# A nanobody against HypA, swap by swap

The target is the hydrogenase maturation factor HypA from Bacillota: MHELAIMQSVVNVCEREAKSRGFRRVESITLSVGAVSGIVPECLYDFFPTAAKGSVAEGARLVTHTIPASIDCPDCGYSGEISGTECPRCGGWGYKLRQGREFYIESLEVE

The starting nanobody, numbered sequentially along its chain: QVQLVESGGGLVQAGGSLRLSCAASGSLSNIIARGWYRQAPGKQRELVAAIYSGGVTNYADSVKGRFTISRDNAKNTVYLQMNSLKPGDTAVYYCNLLRMDGYRLKLYWGQGTQVTVSS

Backbone model:
């Protein structure tokens, strides 16, 4: 249900943009989804048709891009991507997350 | 740009009740969900209850039938009514708020309020 509410909000943005800019349909929606955001892209694809029904976004192609998790590790100076829970250079877990929790509409393709 | 302030925590005997409040201020447009999470010592933060913009609610299995989330949109406040409290409900309770800020999803957390249930 969390992802359905998110997709409903994305569709609401599409509706507001359609009114503001005067387009009538959205052909595609590209979302950037953080790897550690807790949002699962498969769930977004599953809920999107329901959220978009009857809207300017109905039938649009949904595309997701993954924002990789990356860190700044103050213990060893590593700055880069992380795939597990530990700093890949020193094995610590006191690092700072630089990116990977984001979710945003990257672009809309419209008619 | 969004601030959340929890209140209503405290010490209560098992079987008792508490009502938590979470007042929101700041930029409150396009709210998707408001929720309550809890974190006991040595455990991960877990969902307790959520209420979505359309009024649909969701509860953790461990609190179903005992806890009720509600909201007062005029006051920008959500509540957690906690009945039949158990020692296992002891935790810091955090509220959160999820909104779409333009094209970006934003998640905000409160400072937390301690709930302690004695046996």

All structures and binding effects here are computed predictions, not measurements.

## Phenylalanine in place of Tyr52, tyrosine in place of Gly102

The binder's Tyr52, in CDR2, rests on target His2 and Ala5, while its Gly102, in CDR3, grazes Val13. Is this mutant predicted to outperform the baseline, the best design so far?

No, it underperforms. Phe52 keeps only His2, Tyr102 adds nothing, and binder Leu98 loses target Ile6. The thinner packing may explain it.

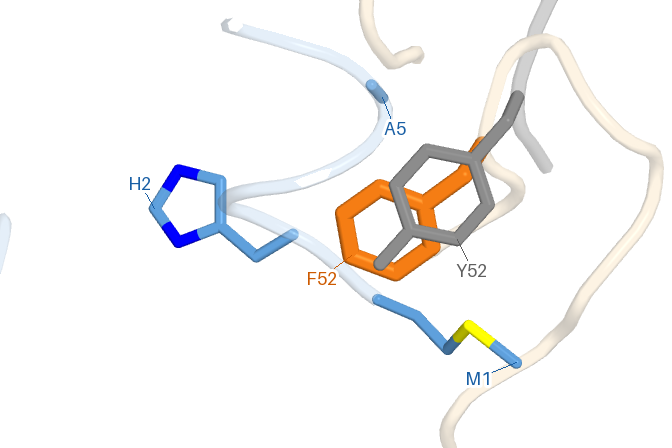
Phenylalanine in place of Tyr52 near Met1, His2 and Ala5, with the old side chain gray, the new orange and target residues blue. In every panel, a dashed line is a polar contact in that particular model; the text goes by what most predictions agree on, which may be fewer bonds.

## Leucine in place of both Ile32 and Tyr103

In CDR1, binder Ile32 packs against target Ala5 and Ser9. In CDR3, Tyr103 covers Val13, Glu17 and Ile105, hydrogen-bonding to Glu17 and the Ile105 backbone. Do these swaps cost any predicted binding?

Yes, a great deal, and no reliable binding arrangement emerges. Leucine cannot supply tyrosine's side-chain hydrogen bond, though either swap could be responsible.

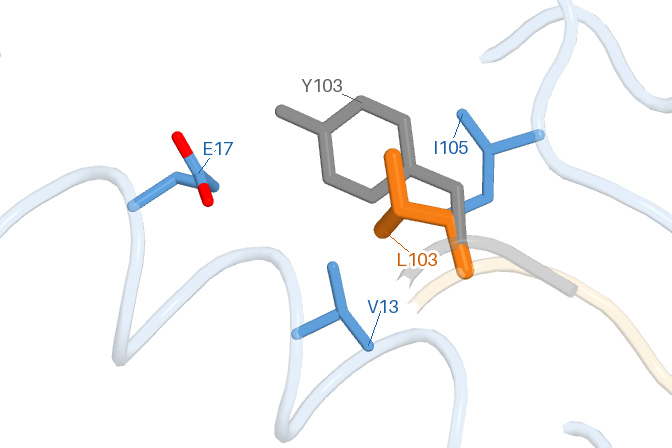
Leucine in place of Tyr103, with target Val13, Glu17 and Ile105.

## Phenylalanine in place of Ile32, leucine in place of Tyr52

Both original binder residues touch Ala5 on the target's helix. What consequence would you predict for target engagement?

Probably far weaker engagement. The mutant finds no convincing position, perhaps because both contacts with Ala5 are reshaped at once.

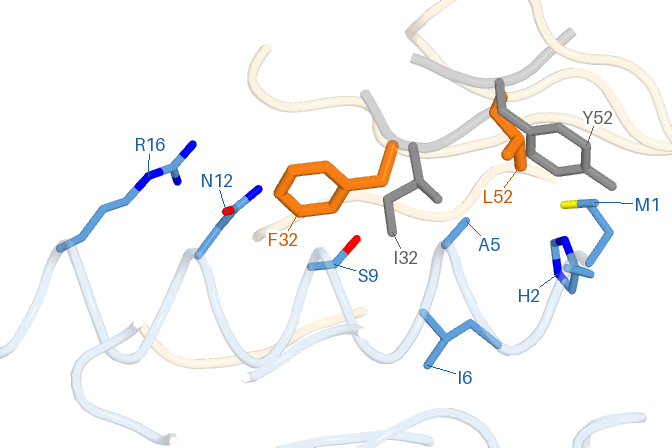
Phenylalanine in place of Ile32 and leucine in place of Tyr52, near target His2, Ala5 and Ser9.

## Tyrosine in place of Leu98, tryptophan in place of Tyr103

The binder's Leu98, in CDR3, touches target Ile6, and its Tyr103 spans Val13, Glu17 and Ile105. Do we lose predicted affinity?

No, we gain it, and this mutant becomes the baseline. Trp103 keeps both hydrogen bonds and extends to target Ser107 and Leu108, while Tyr98 makes no lasting contact. Binder Asn30 gains hydrogen bonds to Asn12 and the Ser9 backbone, although Leu105 loses Ile6. The broader ring plausibly helps, but the swaps are not separated.

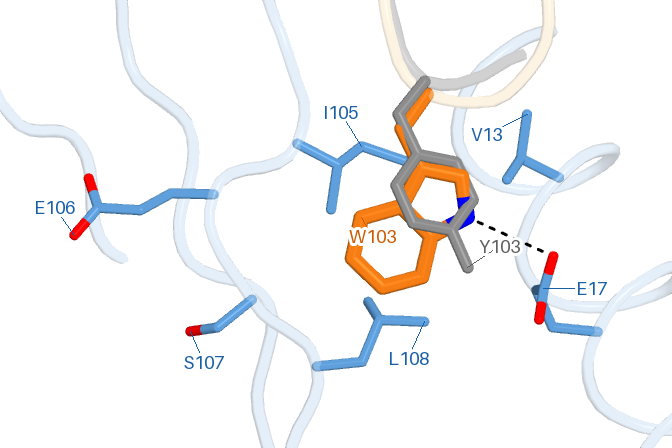
Tryptophan in place of Tyr103, with target Val13, Glu17, Ile105, Ser107 and Leu108.

## Aspartate in place of Ser29, leucine in place of Val56

Neither binder Ser29 in CDR1 nor Val56 in CDR2 touches the target consistently. Is the predicted effect on binding a gain, a loss or neutral?

A gain, and both swaps join the baseline. Asp29 forms a salt bridge with the positively charged target Arg16, and the longer Leu56 reaches His2. Either new contact could account for it.

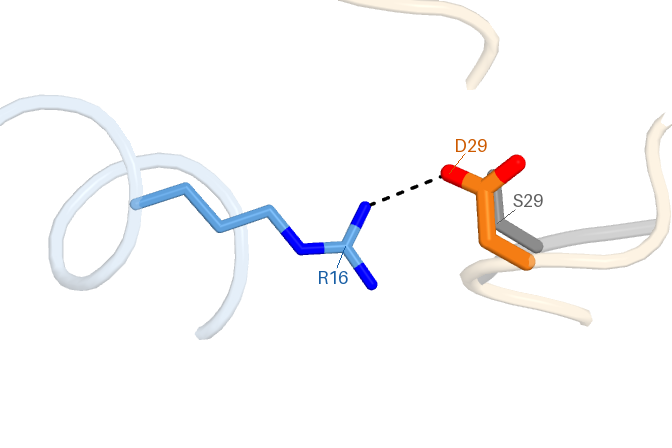
Aspartate in place of Ser29, beside target Arg16.

## Phenylalanine in place of both Ile32 and Leu105

Binder Ile32 now contacts target Ala5, Ile6 and Ser9. In CDR3, Leu105 packs against target Phe103 and pairs with its backbone. Does the mutant outperform the baseline in predicted binding?

No, it falls far short. Phe105 adds target Ile6, Ser9 and Val10, but Phe32 loses Ser9, and binder Tyr98 and Met100 lose Met1 and Phe103 respectively. Two rings may crowd this stretch of helix.

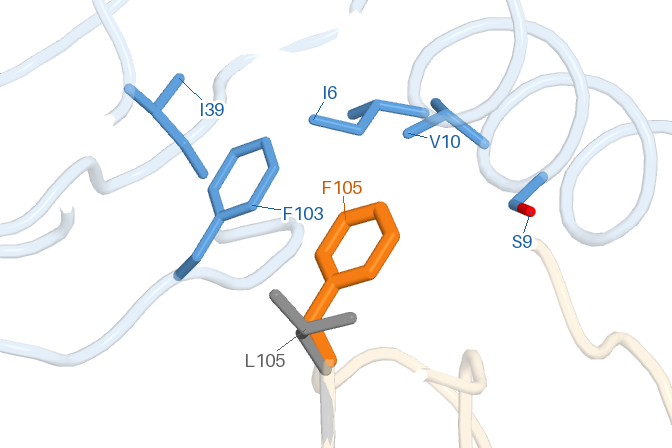
Phenylalanine in place of Leu105, with target Ile6, Ser9, Val10 and Phe103.

## Histidine in place of Tyr98

In the current baseline, binder Tyr98 leans on target Met1. Does this swap cost anything in modelled binding?

No, binding roughly holds, and the baseline stays. His98 has no stable partner and binder Trp103 loses target Val13. The tyrosine's contact with Met1 seems to be worth little.

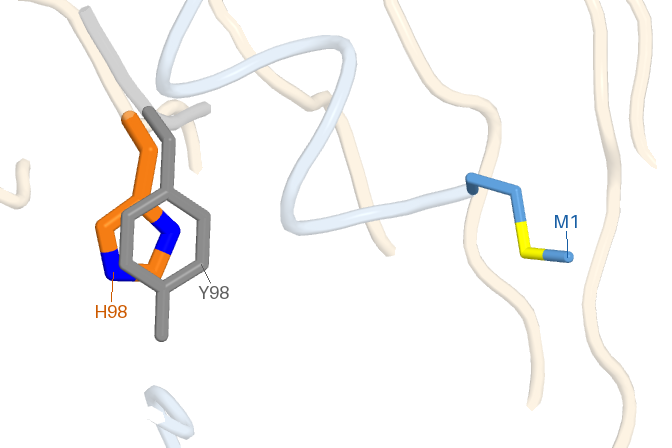
Histidine in place of Tyr98, near target Met1.

## Glutamate in place of Tyr98

Binder Tyr98 again starts with only its contact to target Met1. What do you predict for engagement?

Probably stronger engagement, so Glu98 enters the baseline. It packs against target His2 and hydrogen-bonds to it. Binder Tyr52 picks up Met1, Leu56 moves from His2 to Met1, and Leu105 regains Ile6. This single swap earns the credit, likely because a carboxylate is a good partner for histidine.

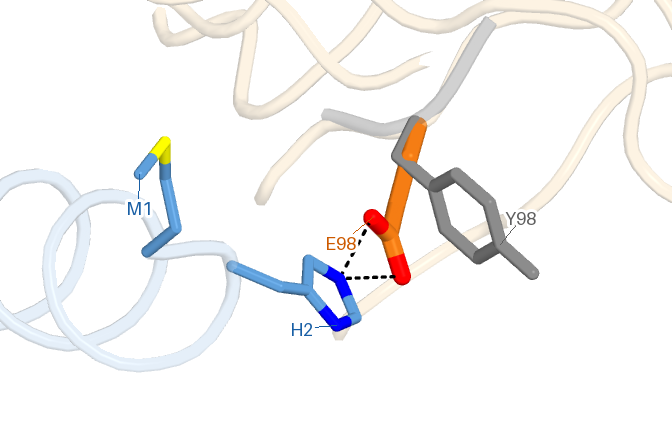
Glutamate in place of Tyr98, with target Met1 and His2.

## Tryptophan in place of Tyr52, glutamine in place of Ser53

In the binder's CDR2, Tyr52 covers target Met1 and His2, and Ser53 brushes Ala5. Would we expect to lose affinity?

Yes, predicted affinity falls. Trp52 keeps both partners and adds Ala5, while Gln53 makes no regular contact. The contacts do not explain the loss.

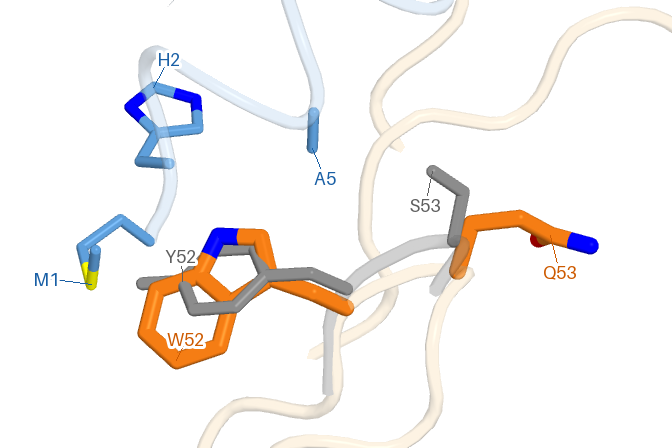
Tryptophan in place of Tyr52 and glutamine in place of Ser53, near target Met1, His2 and Ala5.

## Leucine in place of Ile32, isoleucine in place of Ser53

Binder Ile32 sits on target Ala5, Ile6 and Ser9, with Ser53 just reaching Ala5. Would you label the predicted change in binding gain, loss or neutral?

A large loss. Leu32 keeps all three partners and Ile53 packs against Ala5. However, binder Asn30 loses its Ser9 packing and Asn12 hydrogen bond, and Leu105 loses Ile6. Altered side-chain shapes may unsettle their neighbors.

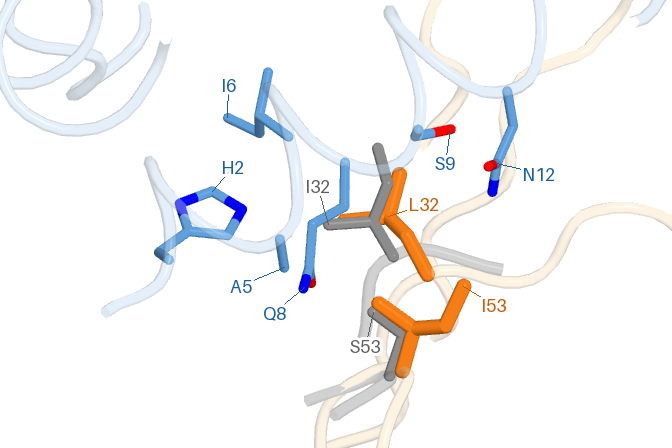
Leucine in place of Ile32 and isoleucine in place of Ser53, near target Ala5, Ile6 and Ser9.

## Serine in place of Ile32, arginine in place of Trp103

Binder Ile32 contacts the target's helix, and Trp103 bridges helix and strand, from Val13 to Leu108. Is this mutant expected to outperform the baseline?

No, it underperforms badly and docks differently. Ser32 hydrogen-bonds to target Arg21, while Arg103 forms salt bridges with Glu27 and Glu109 and bonds to the Val110 backbone. These polar contacts apparently cannot replace the hydrophobic packing.

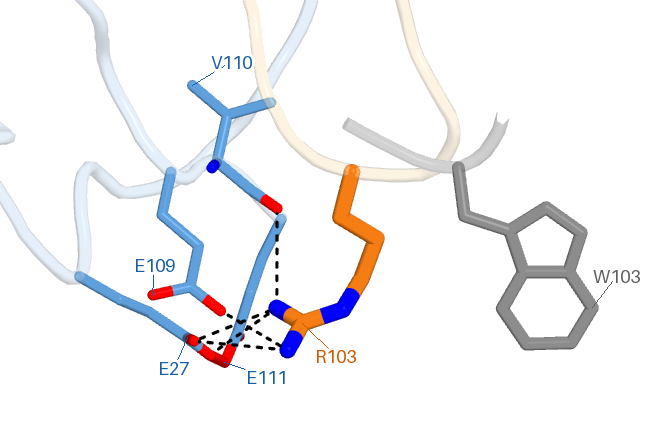
Arginine in place of Trp103, with the baseline overlaid on the mutant's pose, near target Glu27, Glu109 and Val110.

## Arginine in place of Tyr52, isoleucine in place of Gly102

The binder's Tyr52 lies against target Met1 and His2, and Gly102 skims Val13. Is there a predicted cost to binding?

Yes, a heavy one, with no dependable placement on the target. Arginine may suit the target's amino terminus poorly, or the CDR3 turn may need glycine's flexibility.

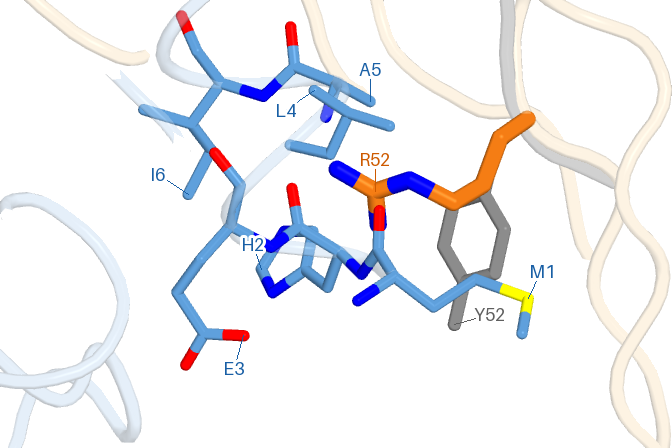
Arginine in place of Tyr52, overlaid on the baseline's pose, near target Met1, His2 and Ala5.

## Glutamate in place of Trp103, valine in place of Leu105

Binder Trp103 and Leu105 pair with the target's strand through the backbones of Ile105 and Phe103, and their side chains reach the helix. What is the likely consequence for engagement?

Far weaker engagement is predicted, and no trustworthy complex emerges. Both swaps shed hydrophobic surface, and Glu103 could be repelled by target Glu17.

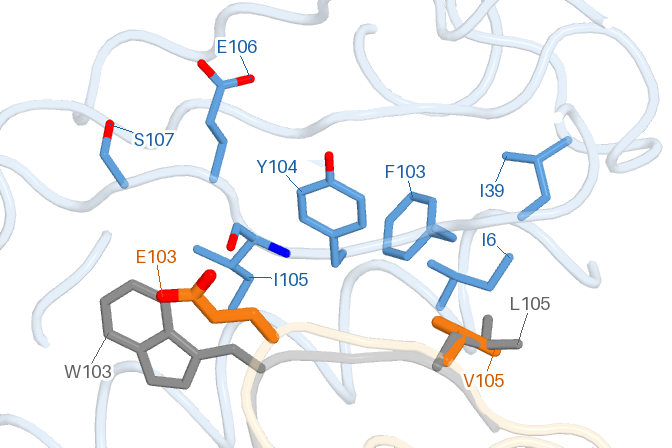
Glutamate in place of Trp103 and valine in place of Leu105, overlaid on the baseline's pose, near target Ile6, Phe103 and Ile105.

## Asparagine in place of Ile32, phenylalanine in place of Ser53

Binder Ile32 meets target Ala5, Ile6 and Ser9, whereas Ser53 hardly reaches Ala5. Do we lose computed affinity?

Yes, it falls sharply. Asn32 retains only Ala5, Phe53 touches Gln8, and binder Leu105 loses Ile6. Reduced cover over the hydrophobic Ile6 is a plausible cause.

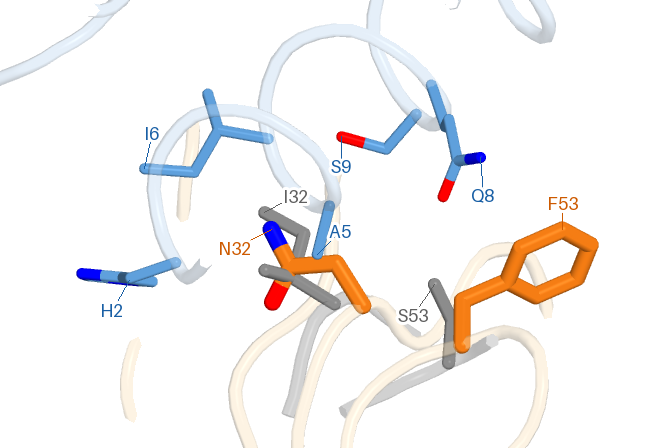
Asparagine in place of Ile32 and phenylalanine in place of Ser53, near target Ala5, Ile6, Gln8 and Ser9.

## Phenylalanine in place of Asp29, tyrosine in place of Trp103

Binder Asp29 pairs with target Arg16, and Trp103 stretches from Val13 to Leu108. Is the modelled binding change a gain, a loss or neutral?

A loss. Phe29 packs against Arg16 without a salt bridge, and Tyr103 keeps the hydrogen bonds but misses Ser107 and Leu108. Both swaps may contribute.

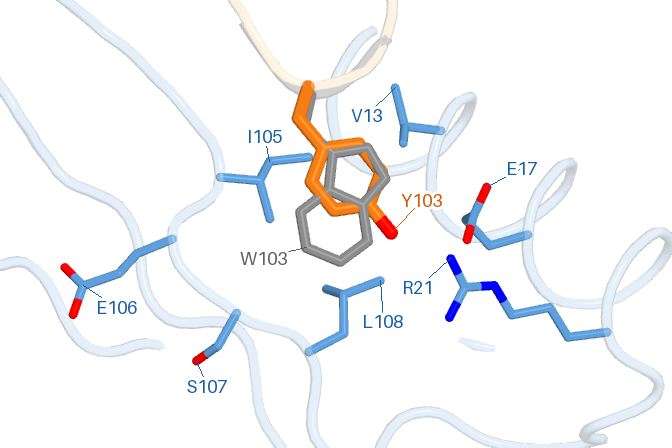
Tyrosine in place of Trp103, with target Val13, Glu17, Ile105, Ser107 and Leu108.

## Phenylalanine in place of Leu56, valine in place of Glu98

Binder Leu56 rests on target Met1, and Glu98 hydrogen-bonds to His2. Does this mutant beat the baseline in predicted binding?

No, it underperforms. Phe56 only grazes Met1, Val98 has no steady partner, and binder Tyr52 and Leu105 lose Met1 and Ile6 respectively. Much of what came with Glu98 is undone, which probably matters.

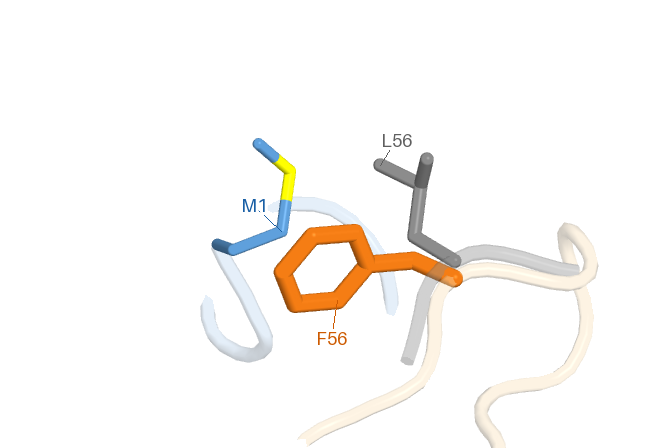
Phenylalanine in place of Leu56, beside target Met1.

## Threonine in place of Ser53, arginine in place of Leu56

Binder Ser53 lightly touches target Ala5, and Leu56 packs against Met1. Do these swaps cost any expected binding?

Yes, predicted binding drops. Thr53 brushes Gln8 and Arg56 scarcely meets Met1, although binder Asn30 adds a hydrogen bond to Ser9. A positive charge may be unwelcome near the target's amino terminus.

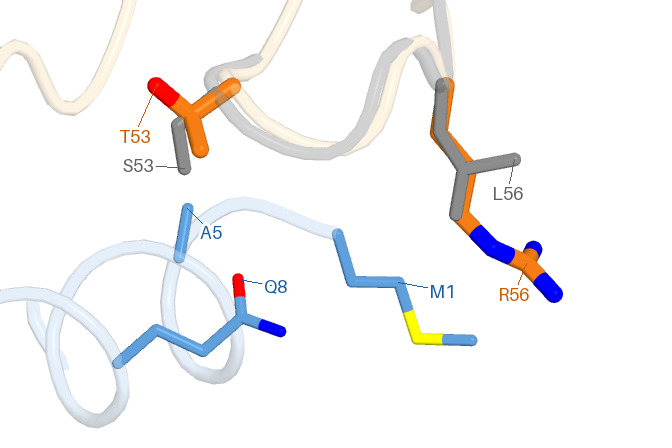
Arginine in place of Leu56 and threonine in place of Ser53, near target Met1, Ala5 and Gln8.

## Leucine in place of Glu98, tyrosine in place of Trp103

The binder's Glu98 engages target His2, and its Trp103 spans helix and strand. What do you predict for engagement?

Probably much weaker engagement. Leu98 finds no lasting contact, and Tyr103 misses target Ser107 and Leu108. Binder Met100 also loses Val13 and Ile105, and Tyr52 loses Met1. Restoring these two starting residues seems to loosen both ends of the interface.

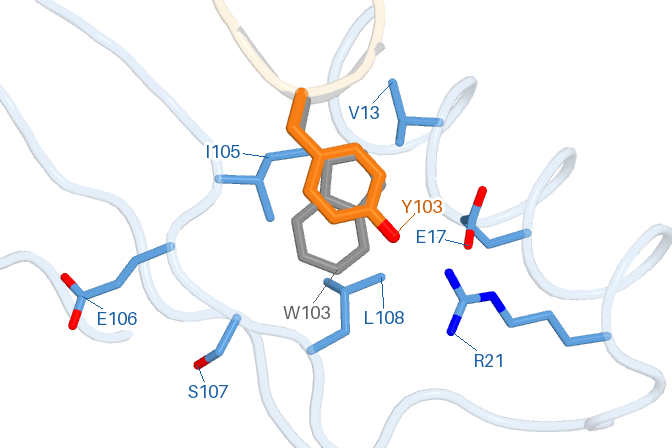
Tyrosine in place of Trp103, near target Val13, Glu17, Ile105 and Leu108.

## Isoleucine in place of Leu56

Binder Leu56 touches only target Met1. Do we lose predicted affinity?

No, it is about the same, and Leu56 stays. Ile56 makes just glancing contact with Met1, while binder Asp29 adds packing against Arg16. Close contact here appears dispensable.

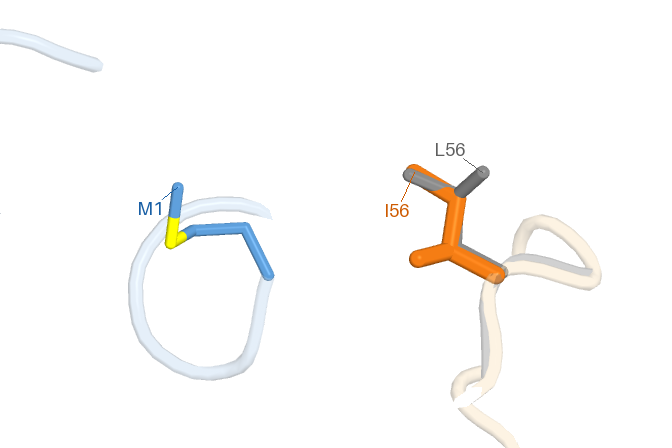
Isoleucine in place of Leu56, beside target Met1.

## What HypA wants from a binder

The best design carries aspartate in place of Ser29, leucine in place of Val56, glutamate in place of Leu98 and tryptophan in place of Tyr103. It is predicted to bind far better than the start, with a confidently modelled interface.

Its sequence: QVQLVESGGGLVQAGGSLRLSCAASGSLDNIIARGWYRQAPGKQRELVAAIYSGGLTNYADSVKGRFTISRDNAKNTVYLQMNSLKPGDTAVYYCNLERMDGWRLKLYWGQGTQVTVSS

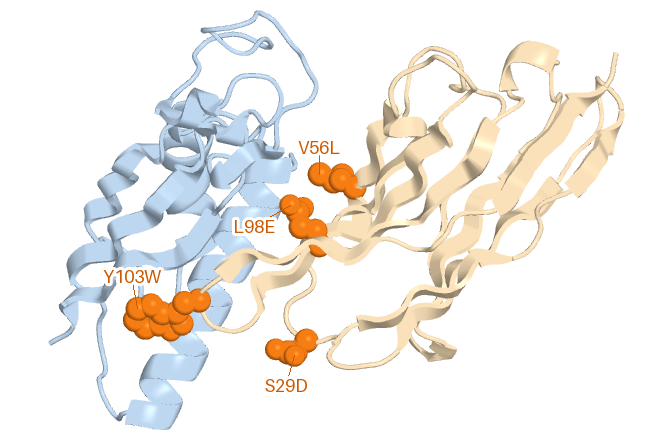
The final complex, with the target pale blue, the binder pale orange and side chains that differ from the start as orange spheres.

The predictions favor a CDR3 that pairs with the target's strand and packs against the adjacent helix. Binder position 103 suits a broad aromatic that can hydrogen-bond to Glu17, preferably tryptophan. Binder Met100 and Leu105 supply hydrophobic packing around target Ile6, Val13, Phe103 and Ile105, while Arg104 lies against Tyr104.

Along the helix, they favor binder Ile32 over Ala5, Ile6 and Ser9, and polar Asn30 beside Ser9 and Asn12. Acidic residues suit the edges: binder Glu98 for His2, the only gain traced to a single swap, and Asp29 for Arg16. Near target Met1, they favor tyrosine at binder position 52 and leucine or isoleucine at 56.

The predictions argue against replacing binder Ile32 or Tyr52, enlarging Ser53 or Gly102, or putting a nonaromatic residue at 103. All those swaps came in pairs, so individual blame remains uncertain.